# Design review: a minibinder for a thioredoxin-like protein

A loop cysteine sat at the centre of this binding site on a thioredoxin-like domain-containing protein from Actinomycetes, flanked by helices and by a loop of charged and aromatic residues. The starting binder, 70 residues long, met it with its third helix and the tail that followed. All structures here were modelled, and all effects on binding were predicted from those models rather than measured.

Target sequence: MIETSNQYSGQDHTGQKTVRVRASELIGRSWLNTGEKSLDLQALRGKIVILDFWTLCCINCLHVLDELRPLEEEFSDVLVTVGVHSPKFEHEADPVALAAAVDRYDIKHPVLDDPELTTWQAYTARAWPTLVVIDPEGYIMAHLSGEGHVQGLTSLVRELVAEHEEKGTLHRGDGPYVPRP

Starting binder: NKIEDLLDDLLKRVDPKYRKYVLNLREYYRKHIEDTDDDDEINDIYDMIMLLEFYSDLGMDPSFKFKAPR

Structure prediction before any mutation:
Amino acid sequence: MIETSNQYSGQDHTGQKTVRVRASELIGRSWLNTGEKSLDLQALRGKIVILDFWTLCCINCLHVLDELRPLEEEFSDVLVTVGVHSPKFEHEADPVALAAAVDRYDIKHPVLDDPELTTWQAYTARAWPTLVVIDPEGYIMAHLSGEGHVQGLTSLVRELVAEHEEKGTLHRGDGPYVPRP
Amino acid sequence: NKIEDLLDDLLKRVDPKYRKYVLNLREYYRKHIEDTDDDDEINDIYDMIMLLEFYSDLGMDPSFKFKAPR
């Protein structure tokens, strides 16, 4: 399912902004790939954030992890990807299984462990995978289901970089966490 | 077919304590899914095969239920 680009928290054909939706806080059991730090939206302010709602045994989710890698590399100083692990099957909620999957799939970005689907529900995710883009001011810019969105995401990230650099709300540099080696 | 081949391969490789879960999945597939054209139902079978393989490799309890709505 693809939301139309005309319905992001952006501008219509007249140049007027649509209503902005504030991103909900990132709530879960624990964090992986953050050097044992919890992240919140305040710490992520100034970065473009992509939330990747995934589950460890989901073929389409694994395709999206791979699709995002070049984007994460290109925009490493302004973009933070956060995997939100959202179990589909009961055994996917096991934290040992999640840690093993993060290692096996070579996931280096932060992962929020969301075993009760709290953040999943707050972002109205309904399918695996779901991608949400949050701008440097903490507003939701896109809500996309399925794989195959990397070109559209790249265009959106470039627009957000240009906009927020001009506004002075973009913070280039390392993210608010210790990266996995 | 692909799913039958994957299930047959998995049966050869899993620890015996997981064998019944693979056989149950195969029976579920044959009874309810084999003739479907619903891609979500087919993807769930592939996901369940992945889950059984992943848990067998880790030596973990393979009992499971769906946790999120479909």
């Amino acid at each position: 399912m693809i939301e139309t680009s005309n319905q992001y928290s952006g501008q219509d054909h007249t140049g007027q902004k649509t209503v902005r939706v504030r991103a909900s806080e990132l709530i879960g059991r624990s964090w992986l790939n953050t050097g044992e730090k919890s992240l919140d939206l305040q710490a992520l302010r100034g970065k473009i954030v992509i939330l990747d709602f995934w589950t460890l045994c989901c073929i389409n989710c694994l395709h999206v992890l791979d699709e995002l890698r070049p984007l994460e590399e290109e925009f490493s100083d302004v973009l933070v990807t956060v995997g939100v692990h959202s179990p589909k099957f009961e055994h996917e909620a096991d934290p040992v299984a999640l840690a093993a999957a993060v290692d096996r799939y070579d996931i280096k970005h932060p992962v929020l462990d969301d075993p009760e689907l709290t953040t999943w529900q707050a972002y109205t995710a309904r399918a695996w995978p779901t991608l949400v883009v949050i701008d440097p001011e903490g507003y939701i810019m896109a809500h996309l289901s399925g794989e195959g969105h990397v070109q559209g995401l790249t265009s959106l990230v470039r627009e957000l970089v240009a906009e927020h650099e001009e506004k002075g709300t973009l913070h280039r540099g390392d993210g608010p966490y210790v990266p996995r080696p | 077919n692909k799913i039958e081949d994957l299930l047959d391969d998995l049966l050869k490789r899993v620890d015996p304590k997981y064998r019944k879960y693979v056989l149950n999945l195969r029976e579920y597939y044959r009874k309810h899914i084999e003739d479907t054209d619903d891609d979500d139902e087919i993807n769930d079978i592939y996901d369940m095969i992945m889950l059984l393989e992943f848990y067998s490799d880790l030596g973990m309890d393979p009992s499971f239920k769906f946790k999120a709505p479909r």

Each mutant was made from the running best and compared with it, and its mutations were carried forward only if it ranked higher.

## The cysteine loop and the tail backbone

The first mutant changed binder aspartate 47 to lysine and phenylalanine 64 to histidine. Asp47, in the third helix, had rested against target Cys57 and Phe89, hydrogen-bonded to the Ile59 backbone and formed a salt bridge with Lys88. In the tail, Phe64 had met target His91 through packing and a backbone hydrogen bond. The mutant ranked lower and could not be placed reliably on the target. Repulsion from target Lys88 was a plausible cause, though either mutation could have contributed.

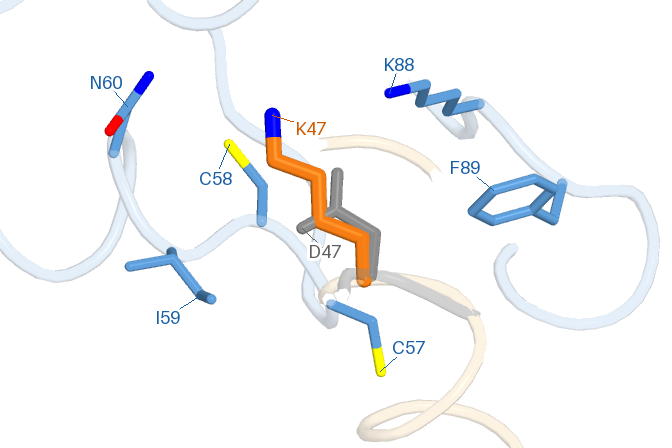
Aspartate 47 to lysine, overlaid on the earlier pose, with the old side chain gray, the new one orange and target residues including Cys57, Ile59, Lys88 and Phe89 blue. Here and below, any dashes link polar atoms that lie close in one sampled model; only those that persist from model to model count as bonds in the text.

Next, aspartate 47 to tyrosine was paired with tyrosine 55 to lysine. Binder Asp47 had been the partner of target Lys88, while Tyr55 had leaned on target His91 and hydrogen-bonded to its backbone. This pair also ranked lower, with no dependable pose. Losing a salt bridge, an aromatic contact or both may have been responsible.

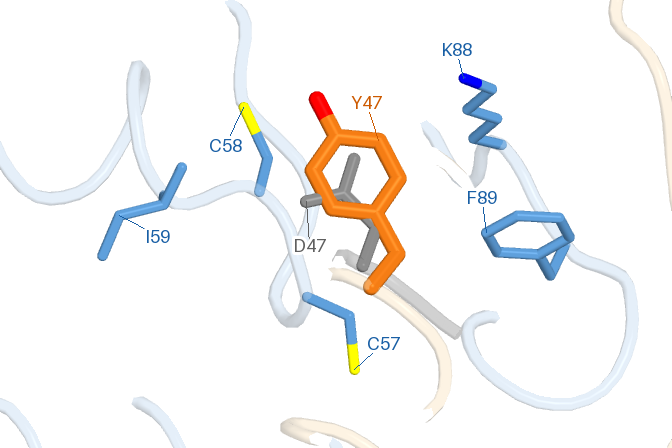
Aspartate 47 to tyrosine, beside target Cys57, Ile59, Lys88 and Phe89.

Another mutant combined methionine 50 to glutamate with lysine 65 to asparagine. Binder Met50 had lain against target Cys57, Ile59 and Leu62, and Lys65 had shared a main-chain hydrogen bond with target Glu90. The result ranked lower, and its placement was uncertain. A carboxylate probably suited that hydrophobic patch poorly, but its effect was not isolated.

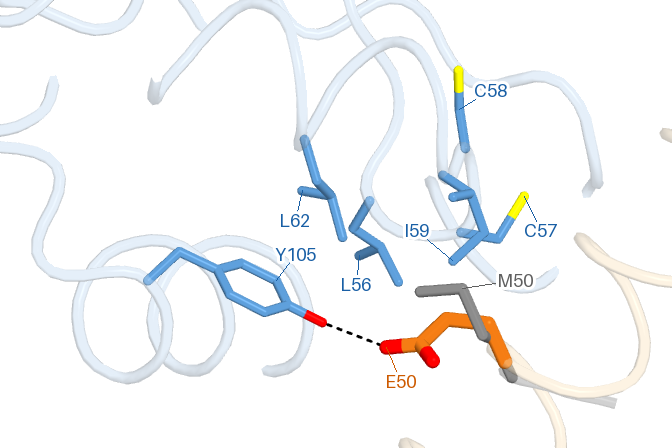
Methionine 50 to glutamate, near target Cys57, Ile59, Leu62 and Tyr105.

Aspartate 47 to proline came with phenylalanine 66 to tyrosine, at binder positions that had both touched target Lys88 and Phe89. The mutant ranked lower and gave no trustworthy pose. Proline removed the charge and may have distorted the helix, while the tyrosine's share remained unknown.

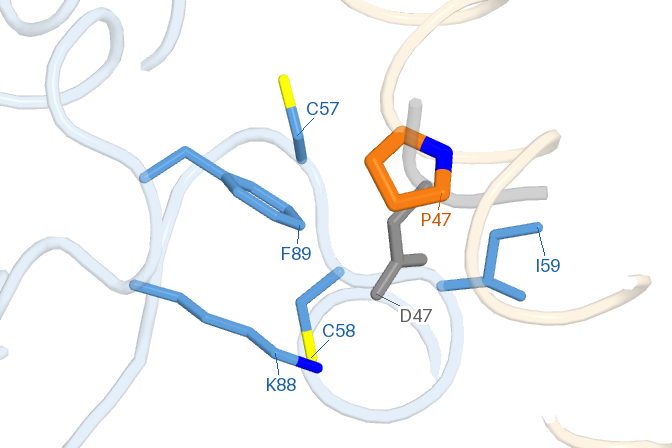
Aspartate 47 to proline, with target Cys57, Ile59, Lys88 and Phe89.

Lysine 65 to isoleucine was tried alone, where the binder's backbone had paired with that of target Glu90. It ranked lower, without a settled pose. Isoleucine can make the same backbone bond, so the cost may have come from its branched shape or from losing a positive charge near the glutamate.

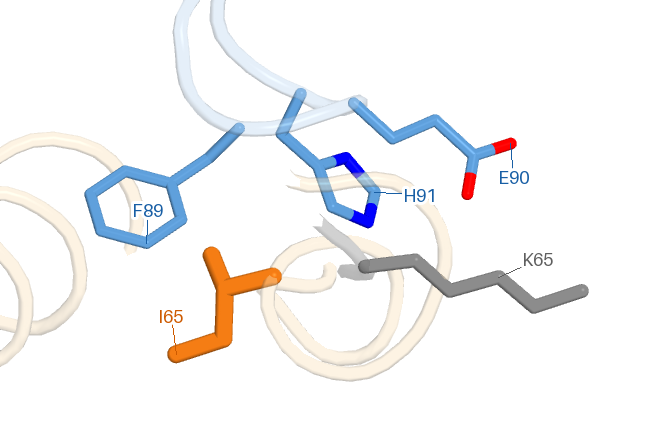
Lysine 65 to isoleucine, overlaid on the earlier pose beside target Phe89, Glu90 and His91.

## Along the third helix

Tyrosine 46 to isoleucine altered a binder residue that had only grazed target Ile59. The mutant ranked about the same. The ring therefore seemed to contribute little, although the new pose was too uncertain to interpret.

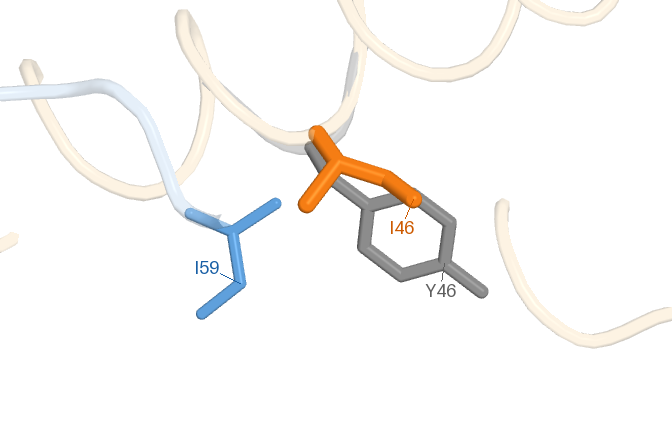
Tyrosine 46 to isoleucine, next to target Ile59.

Aspartate 57 to glutamine and aspartate 61 to leucine were made together. Binder Asp57 had formed a salt bridge with target Arg104, and the backbone of Asp61 had bonded to target His91. The ranking was essentially unchanged. Gln57 hydrogen-bonded to the arginine, Leu61 kept the backbone bond, and binder Lys67 gained a salt bridge with target Glu116. Neither acidic side chain appeared essential.

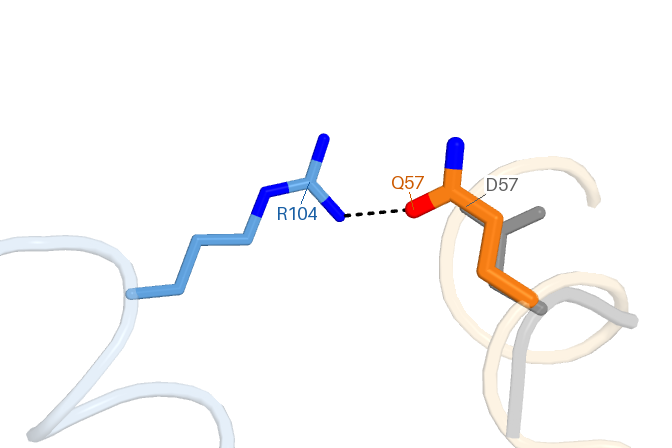
Aspartate 57 to glutamine, facing target Arg104.

Aspartate 47 to lysine was then made by itself, replacing the binder's link to target Lys88 and the Ile59 backbone. It ranked lower, showing that this mutation needed no help from position 64 to do harm. No reliable pose emerged, but a positive amine would be expected to repel the target lysine and could not accept a backbone hydrogen bond.

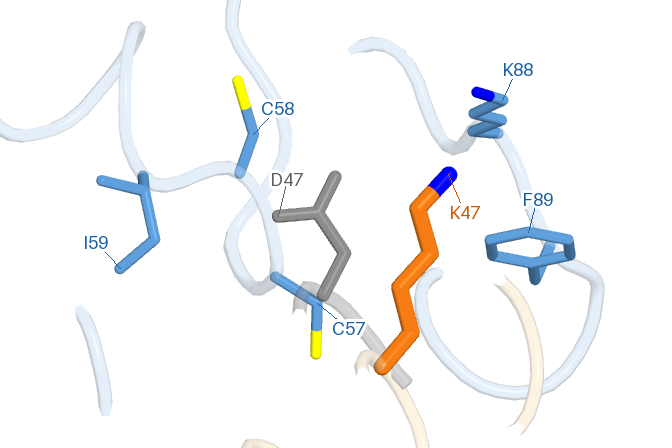
Aspartate 47 to lysine, among target Cys57, Ile59, Lys88 and Phe89.

Aspartate 47 to phenylalanine put a hydrophobic ring where the binder's acid had touched target Cys57, Ile59, Lys88 and Phe89. This too ranked lower, with its position unresolved. Extra nonpolar surface apparently could not replace the polar bonds of a small carboxylate.

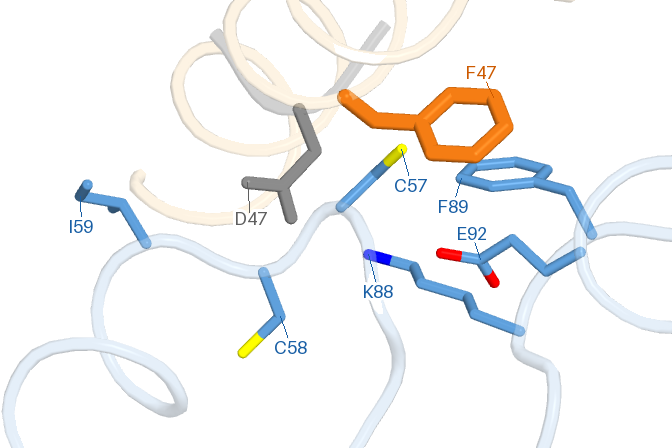
Aspartate 47 to phenylalanine, near target Cys57, Lys88, Phe89 and Glu92.

Aspartate 57 to tyrosine replaced the binder's salt-bridge partner for target Arg104, and the mutant ranked roughly level with the running best. Tyr57 only brushed the arginine. Binder Asp47 and Ser63 lost their hydrogen bonds to target Ile59 and His91, respectively, while binder Lys67 gained a salt bridge with target Glu116. These shifts may have offset one another.

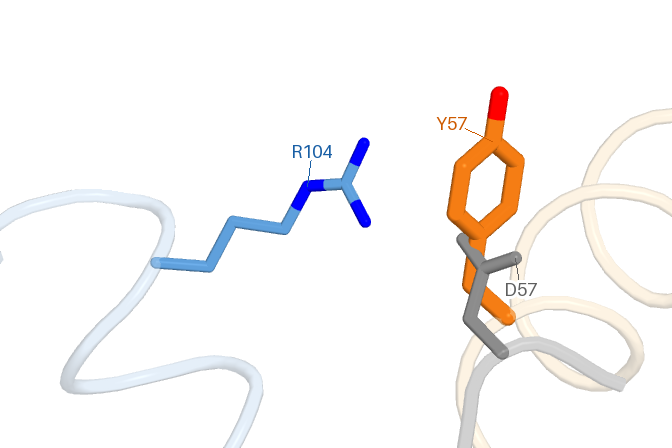
Aspartate 57 to tyrosine, beside target Arg104.

## The helix face and the adjoining tail

Methionine 50 to tyrosine was combined with tyrosine 55 to phenylalanine. Binder Met50 had covered target Cys57, Ile59 and Leu62, while Tyr55 had packed against and hydrogen-bonded to target His91. The mutant ranked higher and became the running best.

Tyr50 kept contact with target Cys57 and Leu62 and added a hydrogen bond to Tyr105. Phe55 gave up the hydroxyl's bond but nestled among target Leu56, Cys57, His91 and Ala97. Binder Asp57 lost its salt bridge with target Arg104. Broader packing and the new hydrogen bond probably outweighed the losses, though this mutant could not apportion the credit.

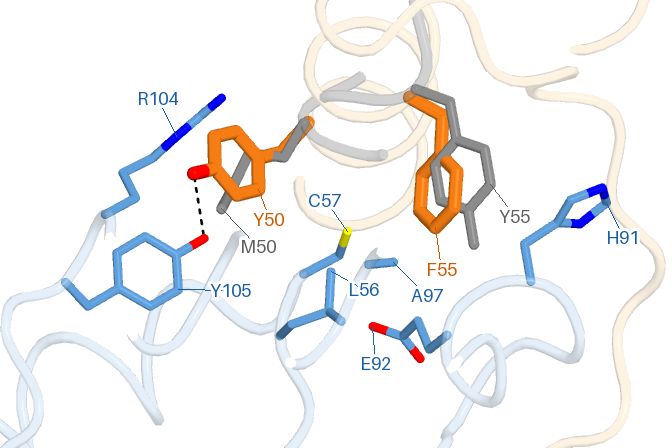
Methionine 50 to tyrosine and tyrosine 55 to phenylalanine, with target Leu56, Cys57, His91, Ala97 and Tyr105.

In that design's tail, aspartate 61 to proline accompanied alanine 68 to isoleucine. The Asp61 backbone had bonded to target His91, and Ala68 had scarcely reached target Lys88. This pair ranked higher, and both mutations were kept.

Pro61 preserved the backbone bond, and Ile68 settled against target Leu117. Binder Met60 moved from target Asp94 to His91, and binder Ser63 traded a hydrogen bond to that histidine for packing. A stiffer loop, the added hydrophobic contact or both could have explained the gain.

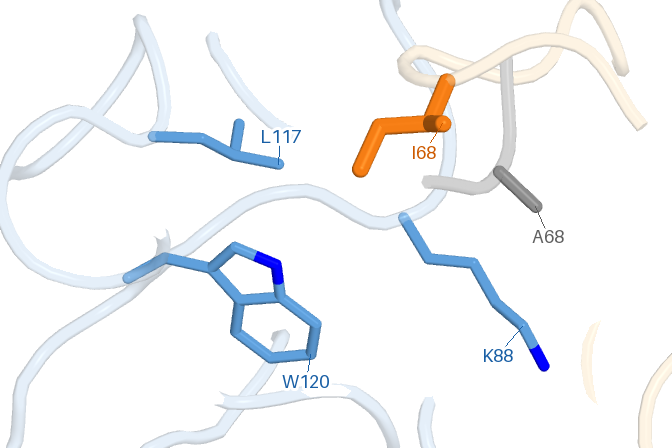
Alanine 68 to isoleucine, near target Lys88, Leu117 and Trp120.

Leucine 52 to alanine shortened a residue in the binder's third helix that had made no consistent contact with the target. The mutant ranked far higher and took over as the running best. Ala52 made no consistent contact either. Binder Asp47 regained its packing against target Phe89, binder Met60 shifted from target His91 to Val96, and Pro61 lost its backbone bond to the histidine. These contacts did not explain so large a gain. The smaller side chain may have let the binder's own helices or tail settle differently.

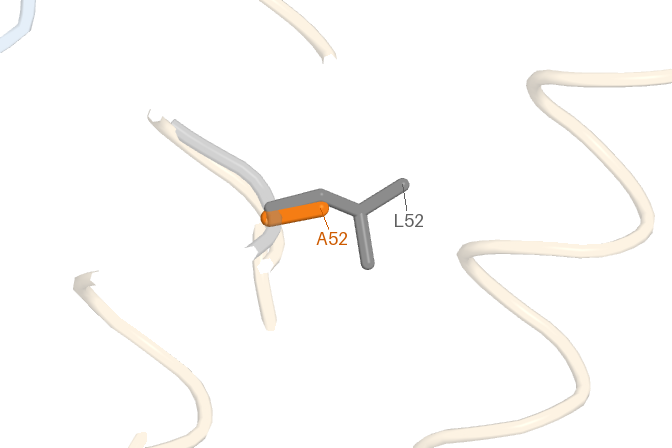
Leucine 52 to alanine, with no target residue near enough to be drawn.

## The surface around target His91, Val96 and Arg104

Leucine 58 to phenylalanine was paired with arginine 70 to tyrosine. Binder Leu58 had rested on target Ala97 and Ala100, and Arg70 had sat near the like charge of target Lys88. The combination ranked far lower. Phe58 extended its contacts to target Val96, and Tyr70 hardly touched the lysine. However, binder Phe54 lost contact with target Ala97, and Ser63 lost its backbone bond to target His91. The larger ring at 58 may have crowded its neighbours, but a cost at position 70 could not be excluded.

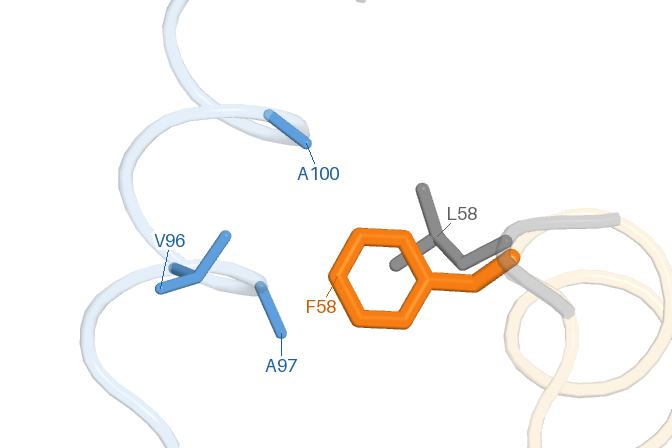
Leucine 58 to phenylalanine, against target Val96, Ala97 and Ala100.

Aspartate 57 to leucine changed a binder residue that by then only skimmed target Arg104. The ranking held about steady. Leucine made equally little contact, in keeping with a tolerant position at the rim.

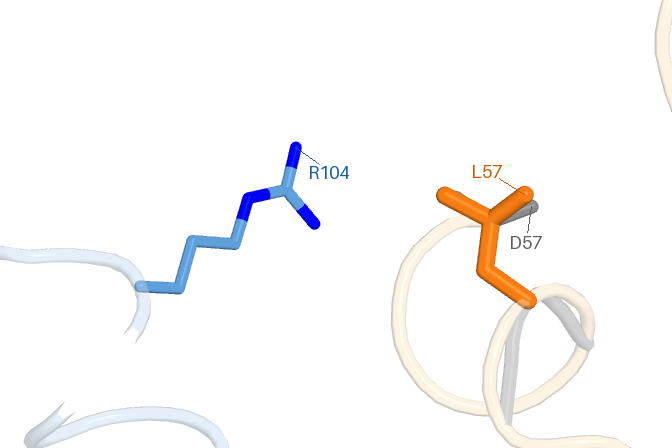
Aspartate 57 to leucine, next to target Arg104.

Methionine 60 to histidine came with proline 62 to glutamine. Binder Met60 had lain on target Val96, while Pro62 had made only glancing contact with target His91. This mutant ranked far lower, and no convincing pose was found. It may have lost a useful hydrophobic contact, the proline's restraint on the loop, or both.

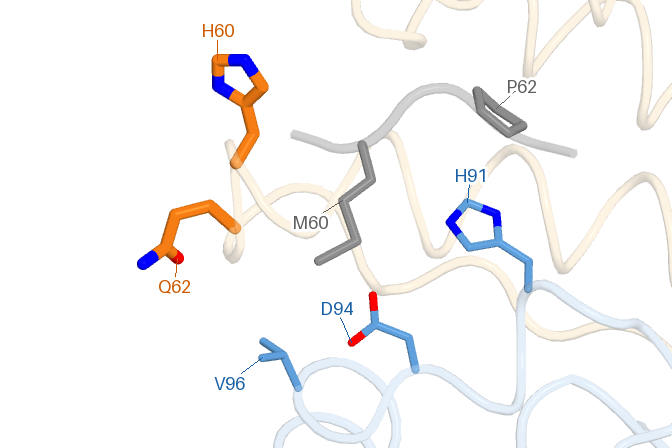
Methionine 60 to histidine and proline 62 to glutamine, overlaid on the earlier pose near target His91, Asp94 and Val96.

Phenylalanine 55 to tyrosine returned the hydroxyl to the binder ring lodged among target Leu56, Cys57, His91 and Ala97. The reversion ranked lower. Tyr55 kept those neighbours and recovered its bond to the His91 backbone, and binder Asp47 gained contact with target Cys58. Yet binder Phe54 and Met60 came away from target Ala97 and Val96, respectively. Phenylalanine was thus preferred in this background, probably because accommodating the hydroxyl disturbed nearby packing.

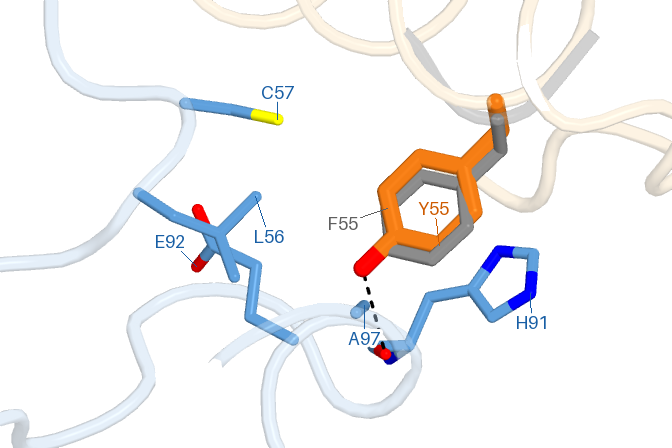
Phenylalanine 55 to tyrosine, among target Leu56, Cys57, His91, Glu92 and Ala97.

## The interface as a whole

The best design carried methionine 50 to tyrosine, leucine 52 to alanine, tyrosine 55 to phenylalanine, aspartate 61 to proline and alanine 68 to isoleucine. It ranked far higher than the start, and its interface was predicted with confidence.

Final binder: NKIEDLLDDLLKRVDPKYRKYVLNLREYYRKHIEDTDDDDEINDIYDMIYLAEFFSDLGMPPSFKFKIPR

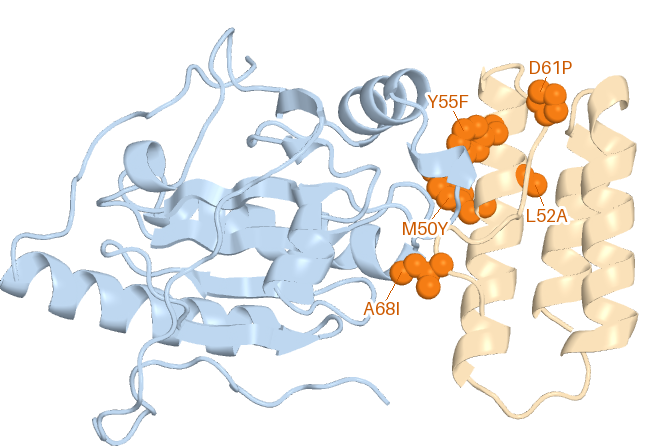
The final complex, with the target pale blue, the binder pale orange and side chains that differ from the start as orange spheres.

The predictions favored a helix that surrounded target Cys57 with hydrophobic side chains and offered acids, binder Asp44 and Asp47, to target Lys88. Binder Met48 and Leu51 covered target Phe89, Tyr50 reached target Tyr105, and binder Phe54, Phe55 and Leu58 filled the surface around target Leu56, Ala97 and Ala100. Away from the contacts, alanine was strongly preferred to leucine at binder position 52.

The favored tail paired the backbones of Lys65 and Lys67 with target Glu90 and Lys88, while their charges met target Glu90 and Glu116. It also placed nonpolar Met60 and Ile68 on target Val96 and Leu117, with prolines at 61 and 62, although these positions were changed only in pairs.

Binder position 57 tolerated every replacement tried, and position 46 accepted isoleucine. The predictions argued against replacing Asp47, putting isoleucine at 65 or restoring the hydroxyl at 55. On the weaker evidence of paired mutations, they also discouraged an acid at 50, aromatic rings at 58 and 70 together, and polar replacements at 60 and 62 together.